Side-chain changes in a minibinder against a BACON domain-containing protein

The target is a BACON domain-containing protein from Bacteroides.

Target sequence: MTVAPSSLNFTSAADNTGKTITATTKESAVSASSTETWCKTSVSGKVVTVKVIENSGASARTATVNISTASEFGSVKVTQEGTTI

Starting binder sequence: SNAANRALVRAAKTPADQKDAARILLGFMVERGFPEEEIQRIWREVMAENDPVELQRILQEILRAIQ

All structures and binding outcomes here are predicted by computation, and none has been measured.

The first mutant carries p.Phe28Ile, in helix 2 of the binder, where the phenylalanine rests against target Thr35. Predicted affinity is about the same, so the starting design remains the running best. Ile28 makes no lasting contact with the target, and other contacts shift: binder Glu31, for example, trades its hydrogen bond with target Thr35 for a salt bridge with target Lys77. The aromatic ring appears dispensable.

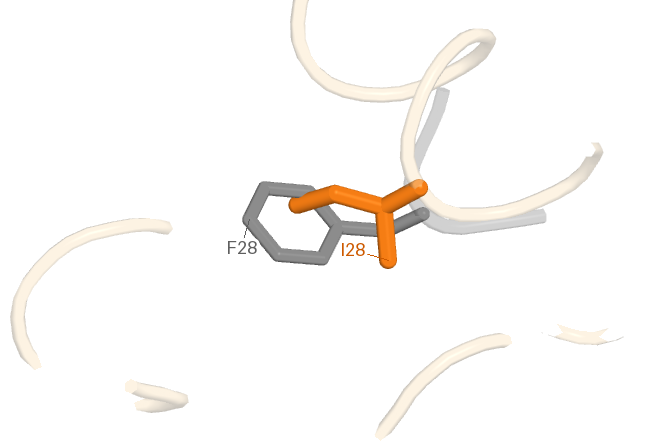
The p.Phe28Ile site, with the old side chain in gray overlaid on the new pose and the new one in orange; target residues, otherwise blue, are too distant to be drawn. Each close-up shows one of several predicted models, with close polar atoms joined by dashes; only those that persist from model to model count as bonds in the text.

The change p.Leu26Phe replaces a helix 2 leucine that lies against target Phe73. Computed binding goes down sharply. The mutant cannot be placed on the target with confidence, so its contacts are unknown. Both side chains are hydrophobic, which suggests a problem of shape: a rigid ring may not fit where leucine does.

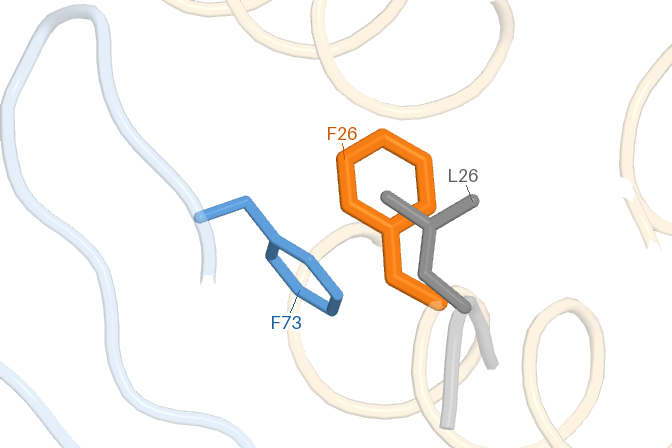
The binder change p.Leu26Phe beside target Phe73.

In p.Gly27Tyr, tyrosine replaces a helix 2 glycine that only grazes target Thr35, Thr64, Asn66 and Phe73. This mutant ranks far worse than the running best. No reliable complex emerges. The helix probably runs too close to the target's strands here to accommodate a large aromatic group.

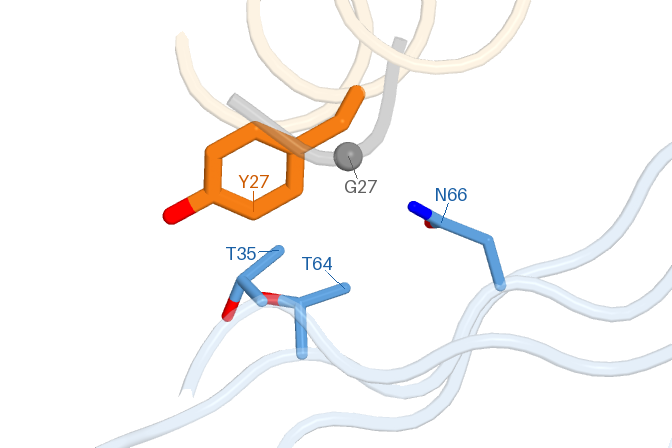
The p.Gly27Tyr site with target Thr35, Thr64 and Asn66.

In helix 3, p.Ile39Thr alters another binder residue that touches target Phe73. Predicted affinity is lower, and the binding geometry becomes uncertain. Threonine keeps the branching of isoleucine but is smaller and carries a hydroxyl, so it likely offers the target's ring a poorer nonpolar surface.

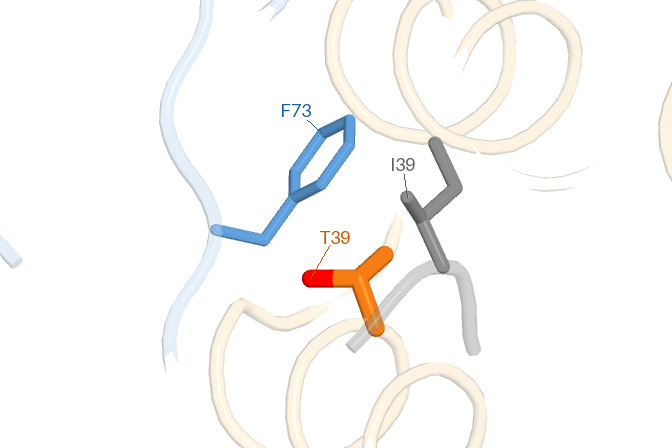
The binder change p.Ile39Thr and target Phe73.

Further along helix 3, p.Met47Arg puts a positive charge in place of a methionine that leans on Ala70, in a target loop. The modelled interaction gets much weaker. There is no trustworthy structure to inspect, but an alanine methyl group would plausibly do little to repay a charged group for the water it loses.

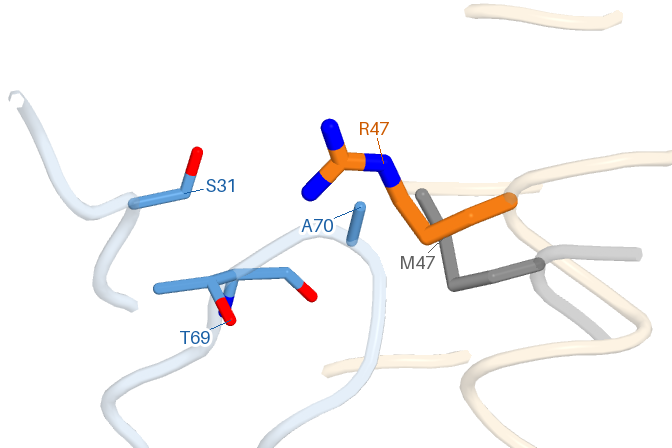
The p.Met47Arg site with target Ser31, Thr69 and Ala70.

The change p.Arg23Tyr falls in helix 2. Binder Arg23 lies along target Ser31, Ala32 and Ser33, hydrogen bonds to target Ser68, and uses its backbone to bond with target Asn66. Computed binding goes down a long way, and the prediction settles on no convincing arrangement. A stiff ring probably cannot follow this largely polar surface as the long, flexible arginine does.

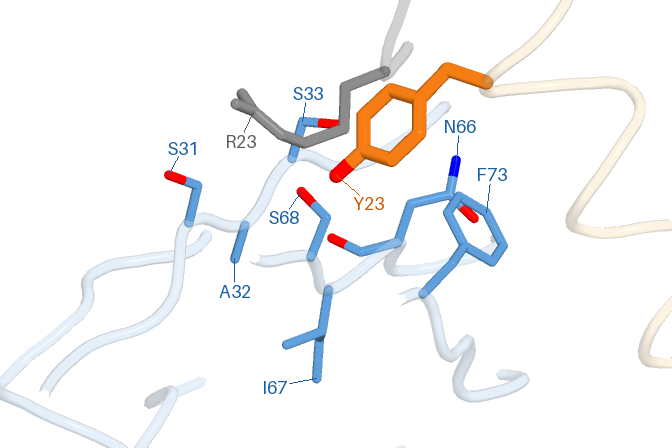
The binder change p.Arg23Tyr among target residues including Ser31, Ser33, Asn66, Ser68 and Phe73.

With p.Met47Asn, the binder methionine next to target Ala70 becomes a short, neutral amide. Predicted affinity is far lower, and the binder's placement is unresolved. Since asparagine shares this outcome with arginine, charge alone cannot be the explanation. The likelier common cause is the loss of a flexible, nonpolar side chain.

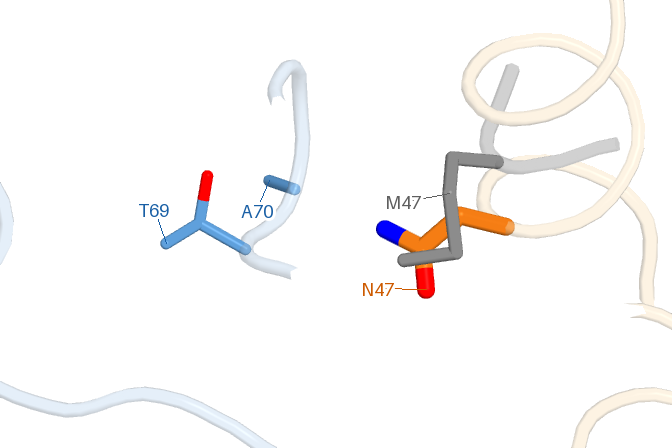
The p.Met47Asn site with target Thr69 and Ala70.

The change p.Glu31Asp shortens a helix 2 side chain while keeping its charge. Binder Glu31 touches and hydrogen bonds to target Thr35 and Thr64, including the backbone of the latter, and sits near the like charge of target Glu36. The mutant ranks worse. Its contacts cannot be read reliably, but aspartate may simply fall short of the threonines.

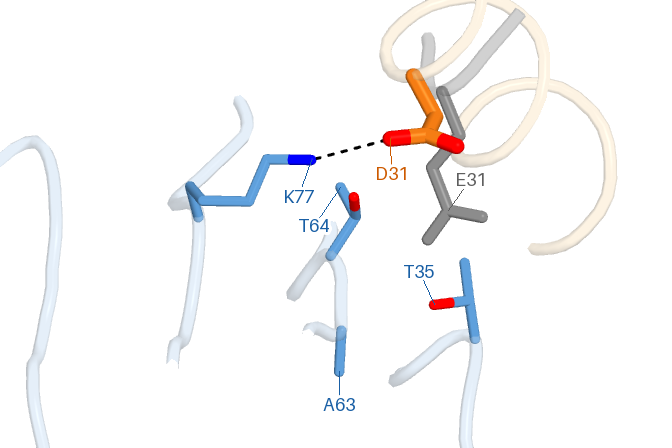
The binder change p.Glu31Asp with target Thr35, Ala63, Thr64 and Lys77.

In p.Glu31Asn, the same glutamate, bonded to target Thr35 and Thr64, loses both length and charge. Computed binding goes down, again without a dependable model of the complex. Any relief from repulsion by target Glu36 seems too small to make up for what the glutamate provides.

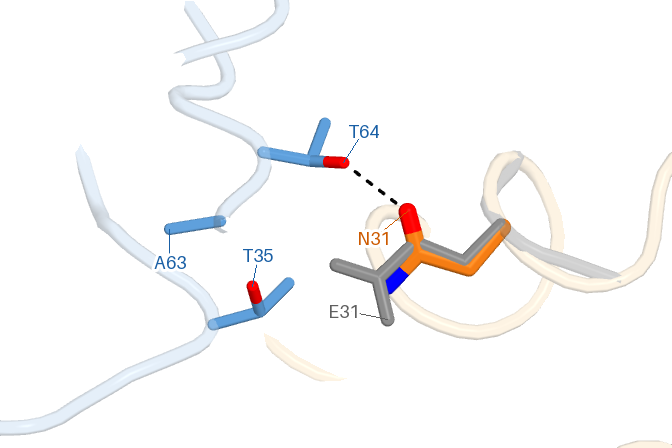
The p.Glu31Asn site with target Thr35, Ala63 and Thr64.

The change p.Gly27Phe places a purely nonpolar ring at the binder glycine that skims target Thr35, Thr64, Asn66 and Phe73. The modelled interaction gets far weaker, and no credible binding mode is found. Phenylalanine fares like tyrosine, which points to the bulk of the ring as the trouble, with or without a hydroxyl.

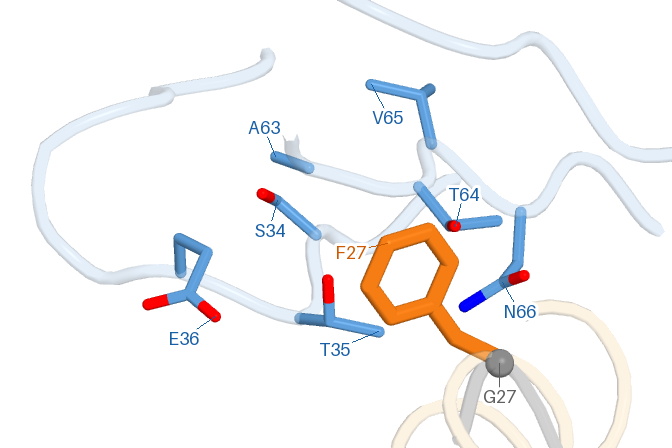
The p.Gly27Phe mutant overlaid on the earlier design's pose, with target residues including Thr35, Glu36, Thr64 and Asn66.

With p.Glu31Lys, the charge is reversed on the binder residue that bonds to target Thr35 and Thr64 near target Glu36. Predicted affinity is lower, and the starting design is still the running best. Lysine could in principle pair with target Glu36, but there is no reliable structure to support that. Taken together, the substitutions here suggest that both the reach of glutamate and its ability to accept hydrogen bonds matter.

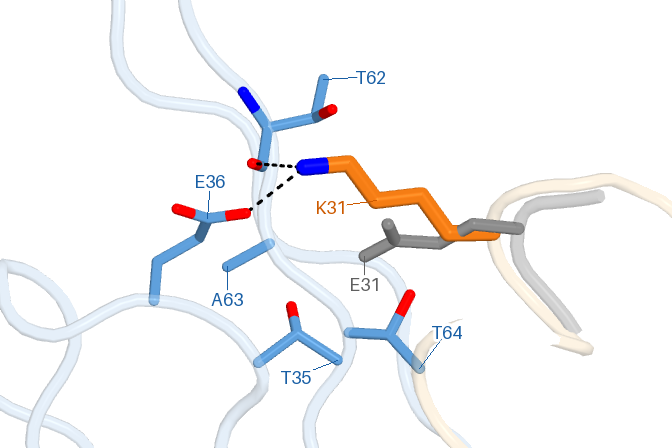
The binder change p.Glu31Lys near target Thr35, Glu36, Thr62, Ala63 and Thr64.

The change p.Gln40Asn removes a methylene from a helix 3 glutamine that rests on target Phe73 and hydrogen bonds to its backbone. This mutant ranks far better and becomes the running best, so Asn40 is carried forward. The asparagine keeps that backbone bond, adds another to the backbone of target Met1, and now lies against target Glu72. Elsewhere, binder Arg23 and Val30 gain contact with target Phe73, and binder Glu31 forms a salt bridge with target Lys77. Arg23 also lets go of target Ala32, Ser33 and Ser68. The shorter amide may let the helices settle more snugly around Phe73 while tying in the start of the target chain.

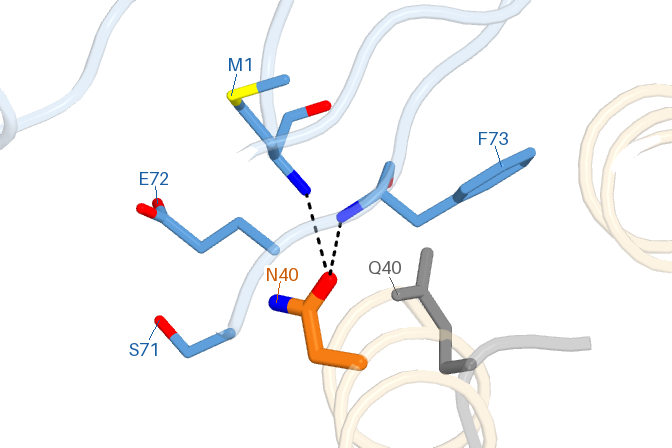
The p.Gln40Asn site with target Met1, Ser71, Glu72 and Phe73.

The change p.Glu36Leu concerns the binder's own Glu36, in helix 3, which touches target Met1 and hydrogen bonds to the backbone of target Met1 and Thr2. Computed binding goes down steeply, and the glutamate stays. Leu36 only brushes Met1. Its side chain cannot form hydrogen bonds and finds almost no hydrophobic contact in exchange, which likely explains the loss.

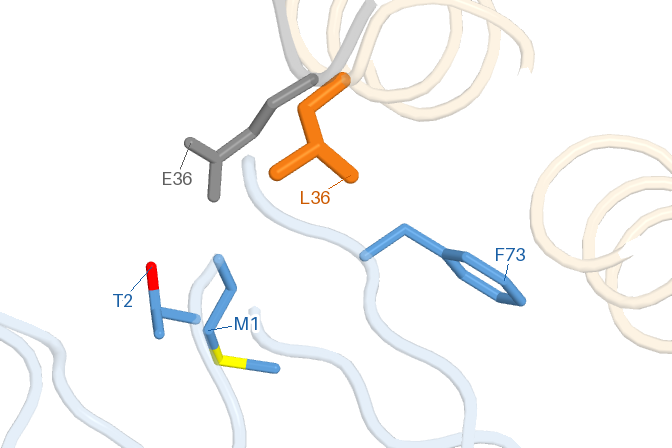
The binder change p.Glu36Leu with target Met1, Thr2 and Phe73.

In p.Gly27Ser, a small polar side chain replaces the binder glycine, which in the running best lightly touches target Asn66, Phe73 and Ser75. Predicted affinity is higher, and the design with both Ser27 and Asn40 becomes the running best. Serine makes only glancing contact with those same residues and target Thr64, so the contacts do not explain the gain. It may steady the helix, being less flexible than glycine, while fitting a space too tight for a ring.

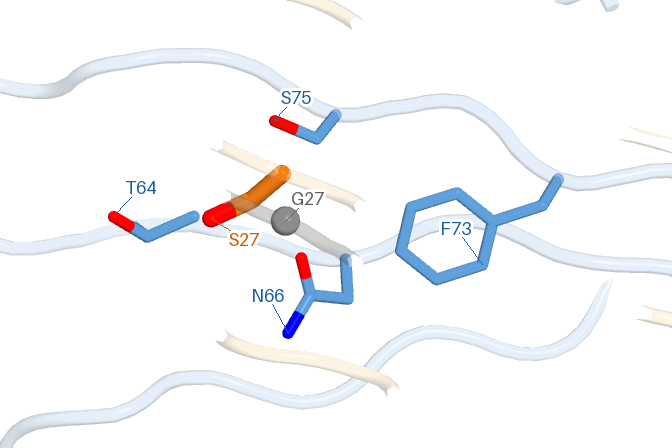
The p.Gly27Ser site with target Thr64, Asn66, Phe73 and Ser75.

The change p.Arg44Asp swaps a helix 3 arginine, which lies against target Ser71, for a short acidic residue. The modelled interaction gets weaker, so Arg44 is retained. Asp44 scarcely reaches target Ala70 and Ser71. Lost contact with this loop is a likely cause, and the low helix propensity of aspartate may add to it.

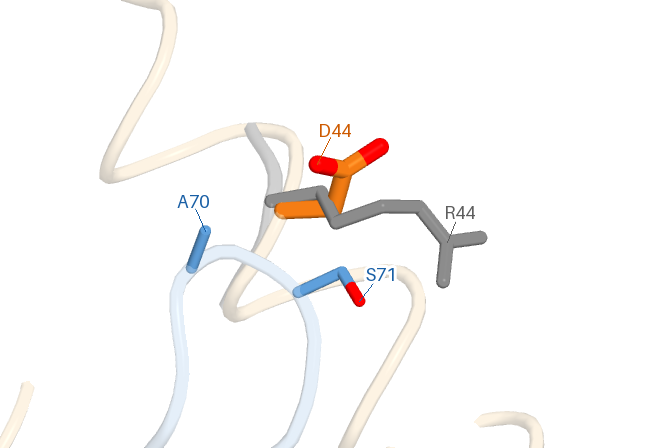
The binder change p.Arg44Asp beside target Ala70 and Ser71.

With p.Asn40Gln, glutamine returns while Ser27 stays in place. The outgoing asparagine touches target Glu72 and bonds to the backbone of target Met1 and Phe73. The mutant ranks far worse than the running best. Gln40 contacts Phe73 and keeps that backbone bond, but has none to Met1. Binder Glu36 also loses its packing against target Met1 and its hydrogen bonds to target Thr2, although binder Met47 regains target Ala70. This supports the inference that the shorter amide helps seat helix 3 against the start of the target chain.

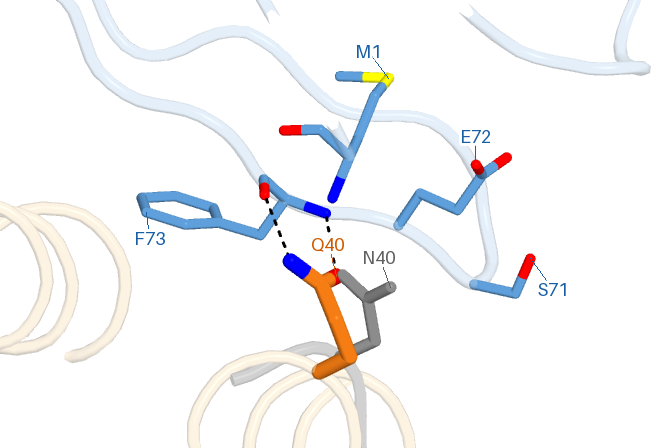
The p.Asn40Gln site with target Met1, Ser71, Glu72 and Phe73.

The best design overall combines p.Gly27Ser and p.Gln40Asn. Its predicted affinity is far higher than that of the starting design, and its interface is modelled with confidence.

Final binder sequence: SNAANRALVRAAKTPADQKDAARILLSFMVERGFPEEEINRIWREVMAENDPVELQRILQEILRAIQ

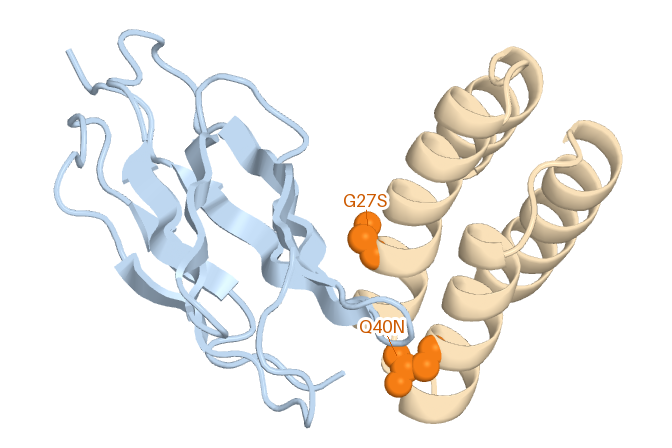
The whole final complex, with the target in pale blue, the binder in pale orange and the side chains that differ from the start as orange spheres.

Against this target, the predictions favor a binder that surrounds target Phe73, here with Arg23, Leu26, Val30, Ile39 and Trp43. Aliphatic side chains suit binder positions 26 and 39, and flexible arginine suits position 23. Binder Trp43 also spans target Ser68, Ser71 and Glu72 and bonds to the backbone of target Thr69 and Glu72, though its importance, like that of Val30, is inferred from contacts alone.

Around this core, the predictions favor polar side chains of particular lengths. On the binder, these are asparagine at 40 for the backbone of target Met1 and Phe73, glutamate at 36 for target Met1 and Thr2, glutamate at 31 for target Lys77, and arginine at 44 for target Ser71. A small serine is preferred at 27, while 28 accepts phenylalanine or isoleucine. Methionine at 47 outranks polar replacements in the starting design, although its contact with target Ala70 is absent from the final model.

For computed binding, the things to avoid on the binder are aromatic rings at 23, 26 and 27, polar replacements at 39 and 47, a shortened or positive side chain at 31, leucine at 36, aspartate at 44, and the extra methylene of glutamine at 40.